# Shaping a nanobody against a YlxR domain protein

The target is a YlxR domain-containing protein from the Terrabacteria group, possibly just one domain of it.

Target sequence: MKAKKVPLRQCIGCMEGKPKKELIRIVRTPDGEIKIDRTGKAAGRGAYLCDCMECLNKAQKKKALNRAFQQDIGDEIYGKLYEELKNNG

Starting nanobody: QLQLVESGGGLVQPGGSLRLSCEASGFISSIDNSYWYRQAPGKQRELVAFIYSSGGTYYADSVKGRFTISRDNAKNTVYLQMNSLRPEDTAIYYCVTIADINGKTKPYWGKGTPVTVSS

Modelled complex:
Amino acid sequence: MKAKKVPLRQCIGCMEGKPKKELIRIVRTPDGEIKIDRTGKAAGRGAYLCDCMECLNKAQKKKALNRAFQQDIGDEIYGKLYEELKNNG
Amino acid sequence: QLQLVESGGGLVQPGGSLRLSCEASGFISSIDNSYWYRQAPGKQRELVAFIYSSGGTYYADSVKGRFTISRDNAKNTVYLQMNSLRPEDTAIYYCVTIADINGKTKPYWGKGTPVTVSS
């Protein structure tokens, strides 16, 4: 029996390739809001991240979201992203 | 091995103040962001505040202007000064620190310290 092909995406925090379903999508909507898109259907530019504090922290330290969205990402946005992560640990 | 020990919780009347402390001990290569979360009974855990290793801070809207996070790097201790406390602040408060130990960076959670704000 052949396993179904699973799309892979790179986590912008740890840089590991993982099945898309194991990642969360961070999206910049057309209105300019940056948030977690758990549906995978939100319009806008997206980046993928493991749903964990350490990967968001790694991305924050290396400014990976700044590069992905081509803008400065401030503390208020990171705070809201941390609030939206699953309880983690 | 890293241990986080919270202290400073307790019972306080509305309008009062408490200062929470979170001391990190053990073998620590480096400490990164530190956070305070809280969880009230029957509610989801929520972020209260965080402080970057470089000193930048964030506060949830519900606590802005009332709570102050700070860090003493010499003591590996993070503080949460909680002023103008309200019954809605009643929760177990958890310290979280991202630390590098032996080349591995991971979040570490304290056991939590309960805070009750009641008349």

The target's site is mostly helical. It offers M53, Y78, G79 and Y82 for packing, along with polar N57 and Q60, basic K61, and acidic E54, D75, E76 and E83. Numbering is sequential along each chain and follows no antibody scheme.

All structures and outcomes here are computed, not measured. Each mutant is made from, and compared with, the best design so far, called the parent.

## CDR1 and CDR3

Problem: Is D to Y at position 32, with P to A at 107, predicted to gain affinity?

Solution: No, predicted affinity falls. In CDR1, binder D32 has a salt bridge to target K61 and a hydrogen bond to target N57, whereas tyrosine only grazes K61. That loss probably outweighs the new backbone hydrogen bond from A107, in CDR3, to target E54.

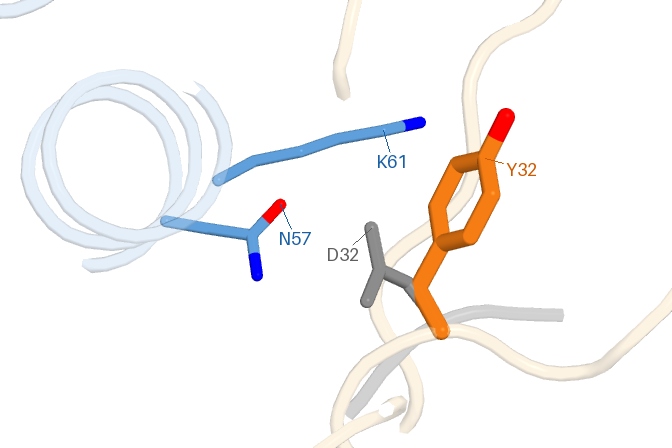
D to Y at 32 appears with target N57 and K61 (old side chain gray, new orange, target blue). The close-ups each come from a single predicted structure, whose polar contacts are dashed; only those that persist from model to model count as bonds in the text.

Problem: Does D to E at position 32, with I to A at 98, bring stronger predicted binding?

Solution: No, modelled binding weakens. Glutamate keeps the salt bridge but not the bond to target N57, while alanine in CDR3 gives up packing against target M53 and N57. Either loss could matter.

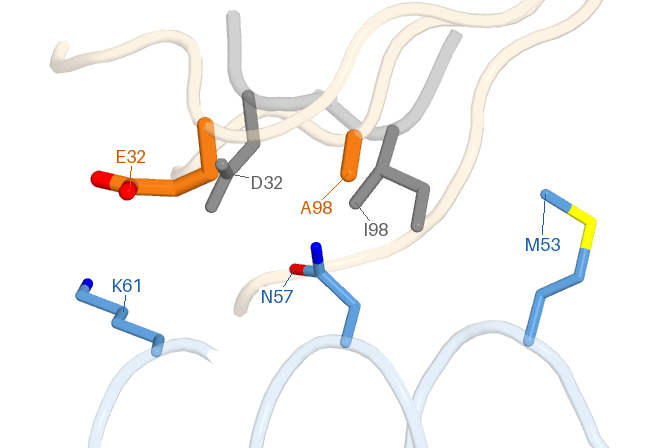
The changes at 32 and 98 appear with target M53, N57 and K61.

Problem: Would I to V at position 98, D to E at 100 and P to A at 107 leave predicted binding unaffected?

Solution: No, predicted binding rises, and this CDR3 mutant becomes the parent. Binder V98 releases target M53 but still meets target N57, and position 100 makes no lasting contact either way. Binder A107 adds a backbone hydrogen bond to target E54, plausibly helpful because alanine has the amide hydrogen that proline lacks, though no change is isolated.

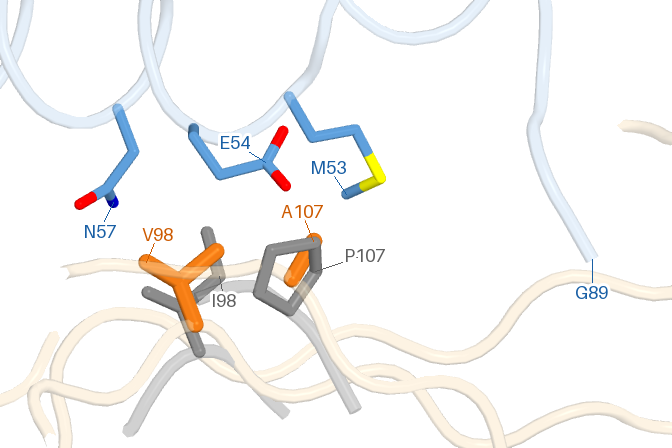
The changes at 98 and 107 appear with target M53, E54, N57 and G89.

## CDR2 and its neighbours

Problem: Should a mutant with D to L at position 32, Y to G at 52 and Y to D at 58 bind worse than the parent?

Solution: Yes, it is predicted to bind far worse, with no reliable placement. The changes remove the charge partner of target K61 and two CDR2 tyrosines covering target Q60, D75, E76 and G79. The new aspartate may also repel those acids.

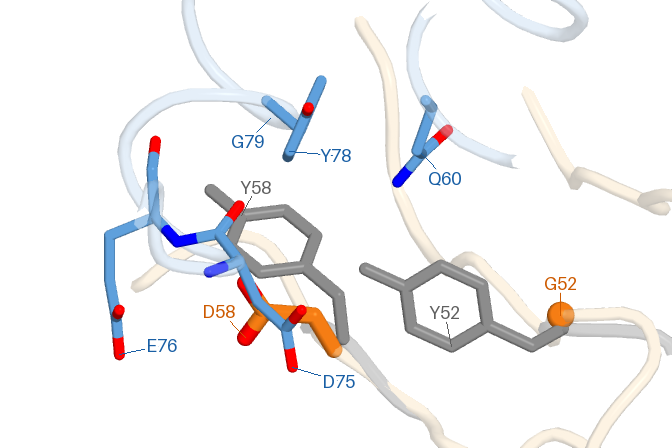
The changes at 52 and 58 are overlaid on the parent's pose, with target Q60, D75, E76, Y78 and G79.

Problem: Is F to W at position 50, with I to V at 101, expected to gain affinity?

Solution: Yes, predicted affinity improves, and both changes carry forward. Binder F50 rests against target Y78 and Y82, and the larger tryptophan also reaches target D75 and G79. Binder position 101 stays off the target, so the broader ring is the likelier, though unproven, cause.

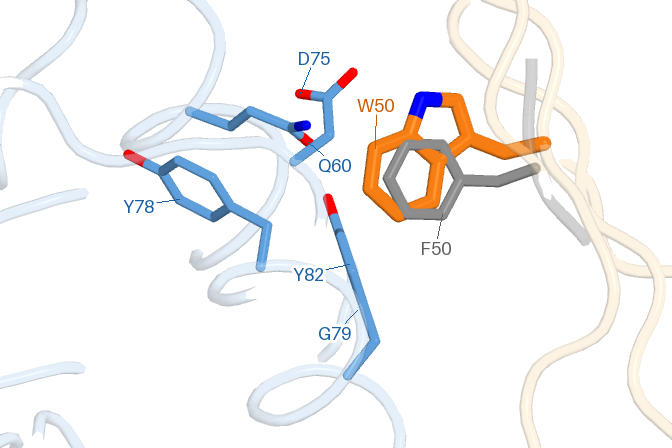
F to W at 50 appears with target Q60, D75, Y78, G79 and Y82.

Problem: Does Y to T at position 52, with K to R at 106, strengthen modelled binding?

Solution: No, predicted binding roughly matches the parent's, and the parent stays. Threonine loses hydrogen bonds to target Q60 and D75, while either residue at CDR3 position 106 merely brushes target E54. A new bond from binder N33 to target N57 may compensate.

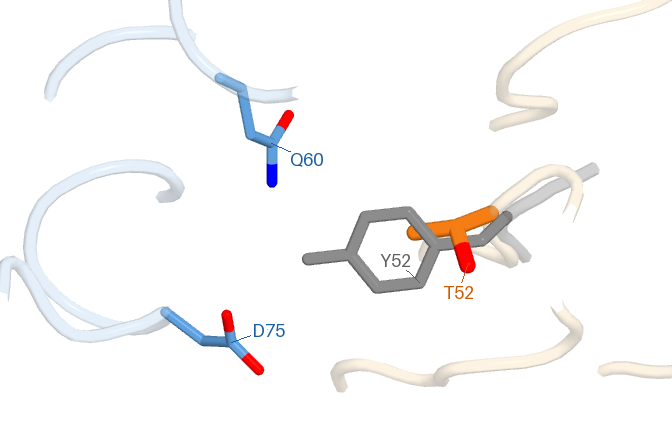
Y to T at 52 appears with target Q60 and D75.

Problem: Is predicted binding unaffected by D to E at position 32, N to G at 33 and W to F at 50?

Solution: No, it drops sharply, leaving the pose uncertain. Binder N33 touches the target only lightly, but glycine may loosen CDR1 just as phenylalanine shrinks the CDR2 packing surface.

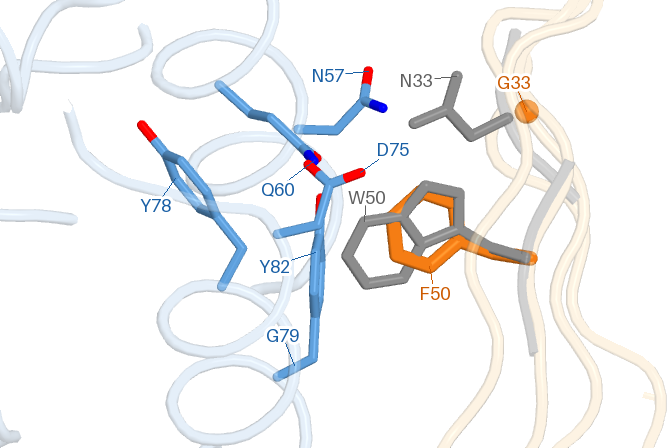
The changes at 33 and 50 are overlaid on the parent's pose, with target N57, Q60, D75, Y78, G79 and Y82.

## Across the binding face

Problem: Should Y to T at position 35, Y to V at 52 and K to G at 106 worsen binding?

Solution: Yes, predicted binding is far worse. Binder Y35, in CDR1, lies against target M53 and Y82 and hydrogen-bonds to target N57 and Y82, whereas threonine scarcely reaches M53. Valine also forfeits the bonds of binder Y52, but their loss is tolerated above, which points toward position 35.

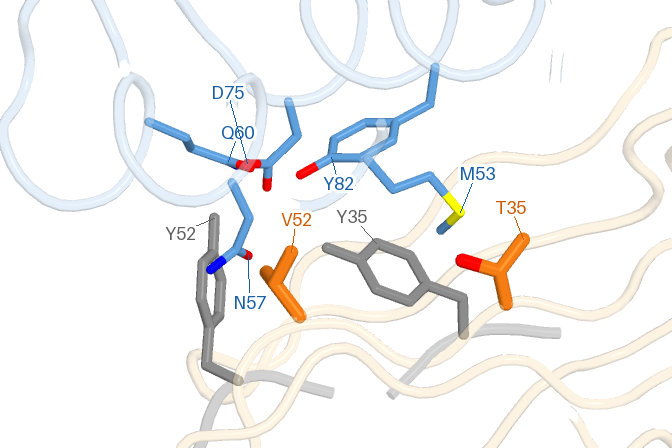
The changes at 35 and 52 appear with target M53, N57, Q60, D75 and Y82.

Problem: Do D to E at position 32, Y to R at 58 and V to I at 98 raise predicted affinity?

Solution: No, they greatly reduce it, and no dependable pose emerges. Arginine might seem suited to target D75 and E76, but the flat ring of binder Y58 may matter more there than charge.

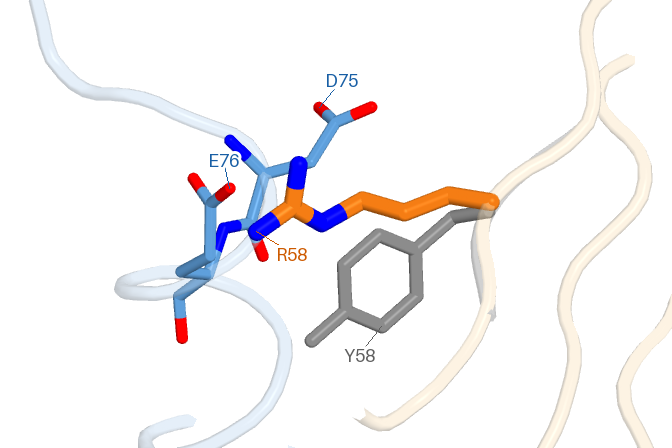
Y to R at 58 is overlaid on the parent's pose, with target D75 and E76.

Problem: Do D to I at position 32, N to H at 33 and Y to G at 35 bring stronger computed binding?

Solution: No, it weakens greatly, and the placement is unreliable. CDR1 presumably suffers from losing both its salt bridge to target K61 and its ring against target M53 and Y82.

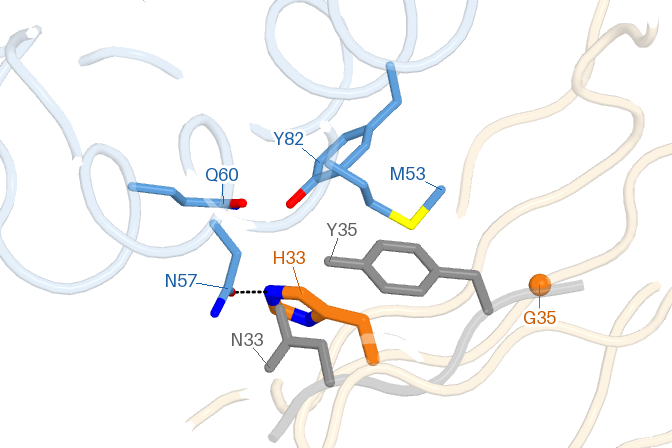
The changes at 33 and 35 appear with target M53, N57, Q60 and Y82.

Problem: Would N to D at position 33 and K to A at 106 leave binding unaffected?

Solution: No, predicted binding falls steeply, without a trustworthy pose. Both original residues only skim the target, so contacts do not explain this. Making the binder more negative may be unfavorable against an acidic site.

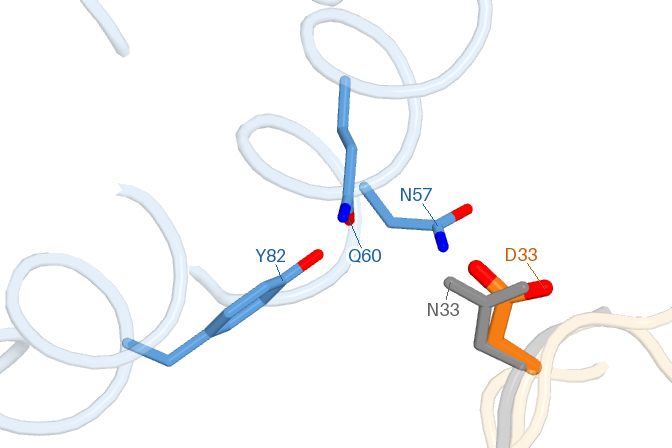
N to D at 33 is overlaid on the parent's pose, with target N57, Q60 and Y82.

Problem: Should the mutant with S to G at position 30 and W to F at 50 bind worse?

Solution: Yes, predicted binding is worse. Phenylalanine keeps target Y82 but loses target D75, Y78 and G79. Binder position 30 has no lasting contact, although glycine's flexibility in CDR1 could contribute.

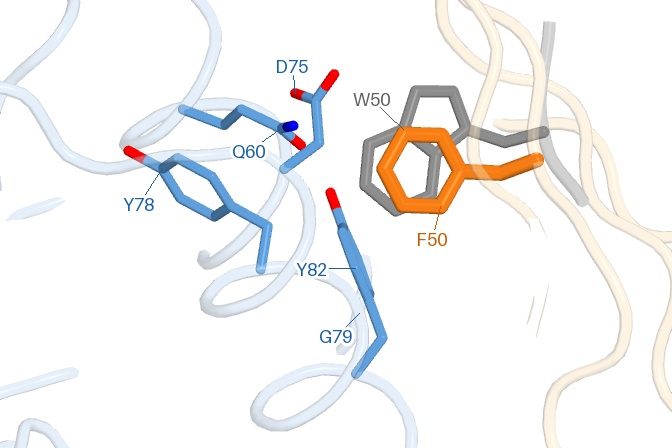
W to F at 50 appears with target Q60, D75, Y78, G79 and Y82.

Problem: Is Y to N at position 58, with K to E at 106, a predicted gain in affinity?

Solution: No, modelled affinity is far lower and the pose unresolved. Asparagine removes the ring lying against target D75 and E76, and glutamate may repel target E54.

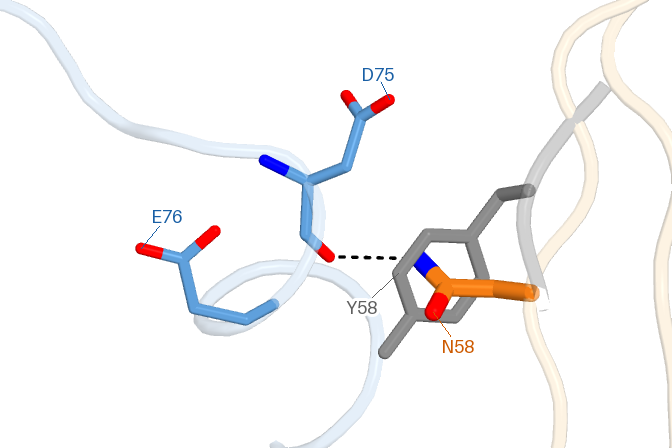
Y to N at 58 appears with target D75 and E76.

Problem: Do N to M at position 33, Y to N at 58 and A to K at 107 strengthen predicted binding?

Solution: No, it is much weaker, with no convincing placement. Losing binder Y58 is again a suspect, though lysine may also fit poorly where alanine meets target M53.

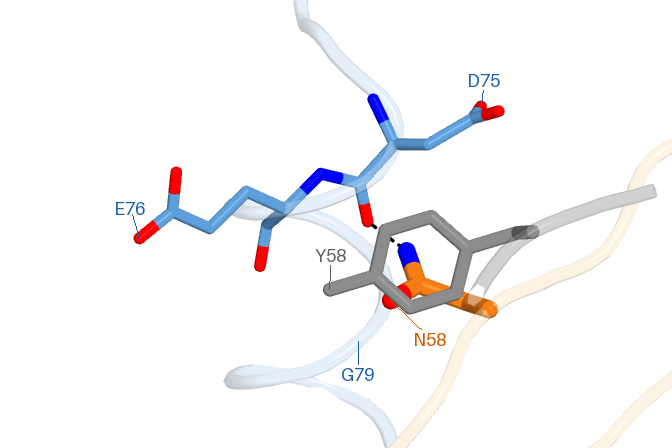
Y to N at 58 appears with target D75, E76 and G79.

Problem: Is binding expected to stay level with D to S at position 32, Y to N at 35 and Y to N at 52?

Solution: No, a large drop is predicted. Serine trades the salt bridge for a hydrogen bond to target N57. The asparagines are polar but apparently too short to replace the tyrosines, hardly reaching target M53, Y82, Q60 and D75.

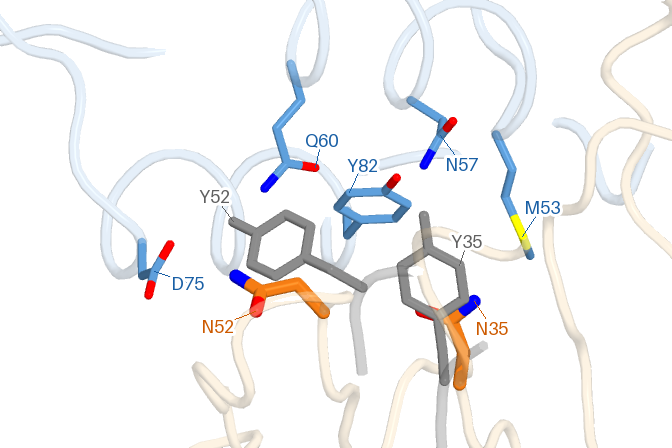
The changes at 35 and 52 appear with target M53, N57, Q60, D75 and Y82.

## Near target E54 and Q60

Problem: Should Y to M at position 52, with A to P at 107, bind worse than the parent?

Solution: Yes, predicted binding is worse. Methionine leans on target Q60 without tyrosine's hydrogen bonds, and proline keeps its packing but cannot donate the backbone bond to target E54. Both may contribute.

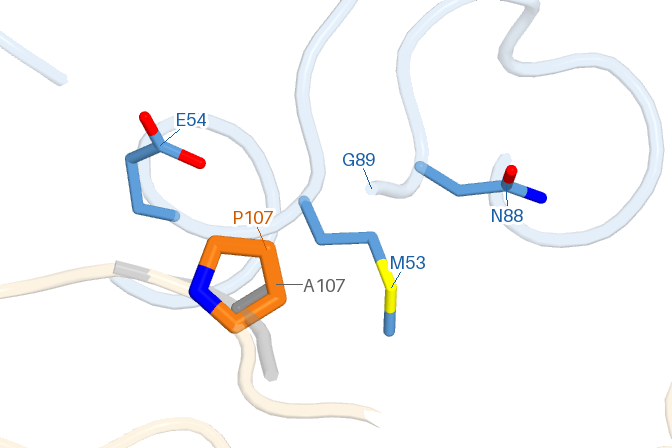
A to P at 107 appears with target M53, E54, N88 and G89.

Problem: Does S to G at position 30, with K to R at 106, raise computed affinity?

Solution: No, it lowers it. Neither position alters its contacts, though binder V98 slips off target E54, so the cause is unclear. Both mutants with binder G30 fare worse, hinting at a cost of loop flexibility.

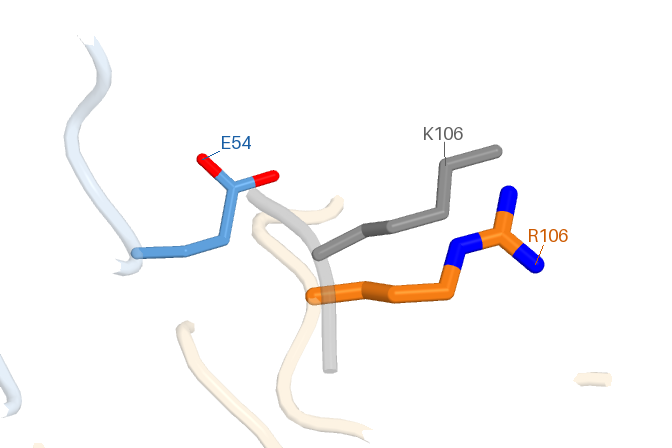
K to R at 106 appears with target E54.

Problem: Does Y to L at position 52, with T to S at 105, bring stronger predicted binding?

Solution: No, modelled binding weakens. Leucine loses the bonds to target Q60 and D75, while binder position 105 stays peripheral. Threonine at 52 loses the same bonds without a net penalty, so contacts alone do not explain this.

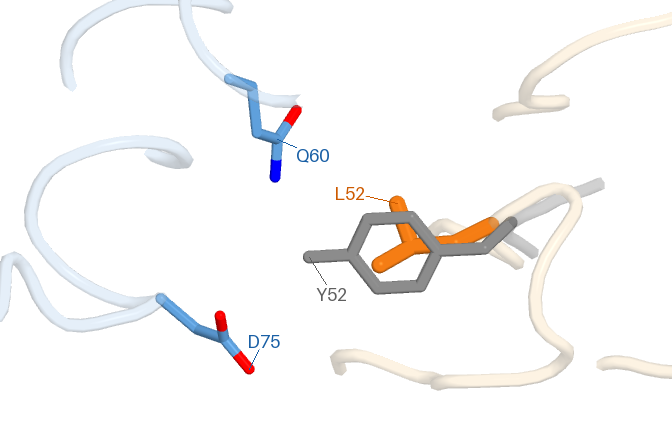
Y to L at 52 appears with target Q60 and D75.

## What the target wants

The best design carries F to W at 50, I to V at 98, D to E at 100, I to V at 101 and P to A at 107. It is predicted to bind far better than the start, with moderate confidence in its interface.

Final sequence: QLQLVESGGGLVQPGGSLRLSCEASGFISSIDNSYWYRQAPGKQRELVAWIYSSGGTYYADSVKGRFTISRDNAKNTVYLQMNSLRPEDTAIYYCVTVAEVNGKTKAYWGKGTPVTVSS

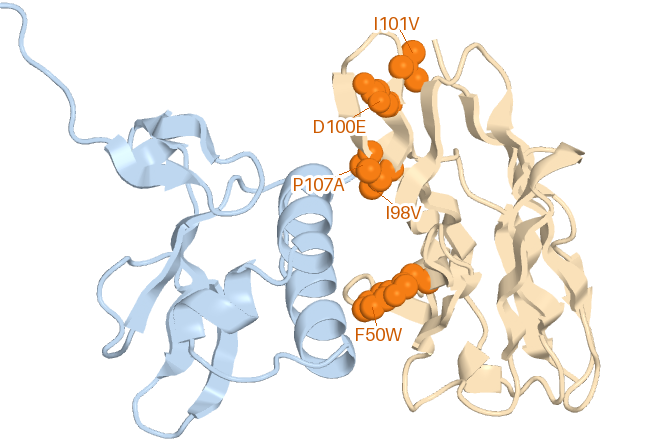
The final complex shows the target in pale blue, the binder in pale orange and its changed side chains as orange spheres.

The predictions favor an aromatic binder face: Y35 against target M53 and Y82, W50 across target D75, Y78, G79 and Y82, and Y58 over target D75 and E76. Around it, they favor binder D32 paired with target K61, a compact V98, and a backbone hydrogen-bond donor at 107 for target E54. Binder Y37, L47, V96 and W109 add packing but are untested, and position 52 tolerates threonine in one combination.

They disfavor shrinking the rings at binder positions 35, 50 and 58, putting glycine into CDR1, and adding negative charge at 33 or 106. Since every mutant combines changes, each of these preferences remains an inference.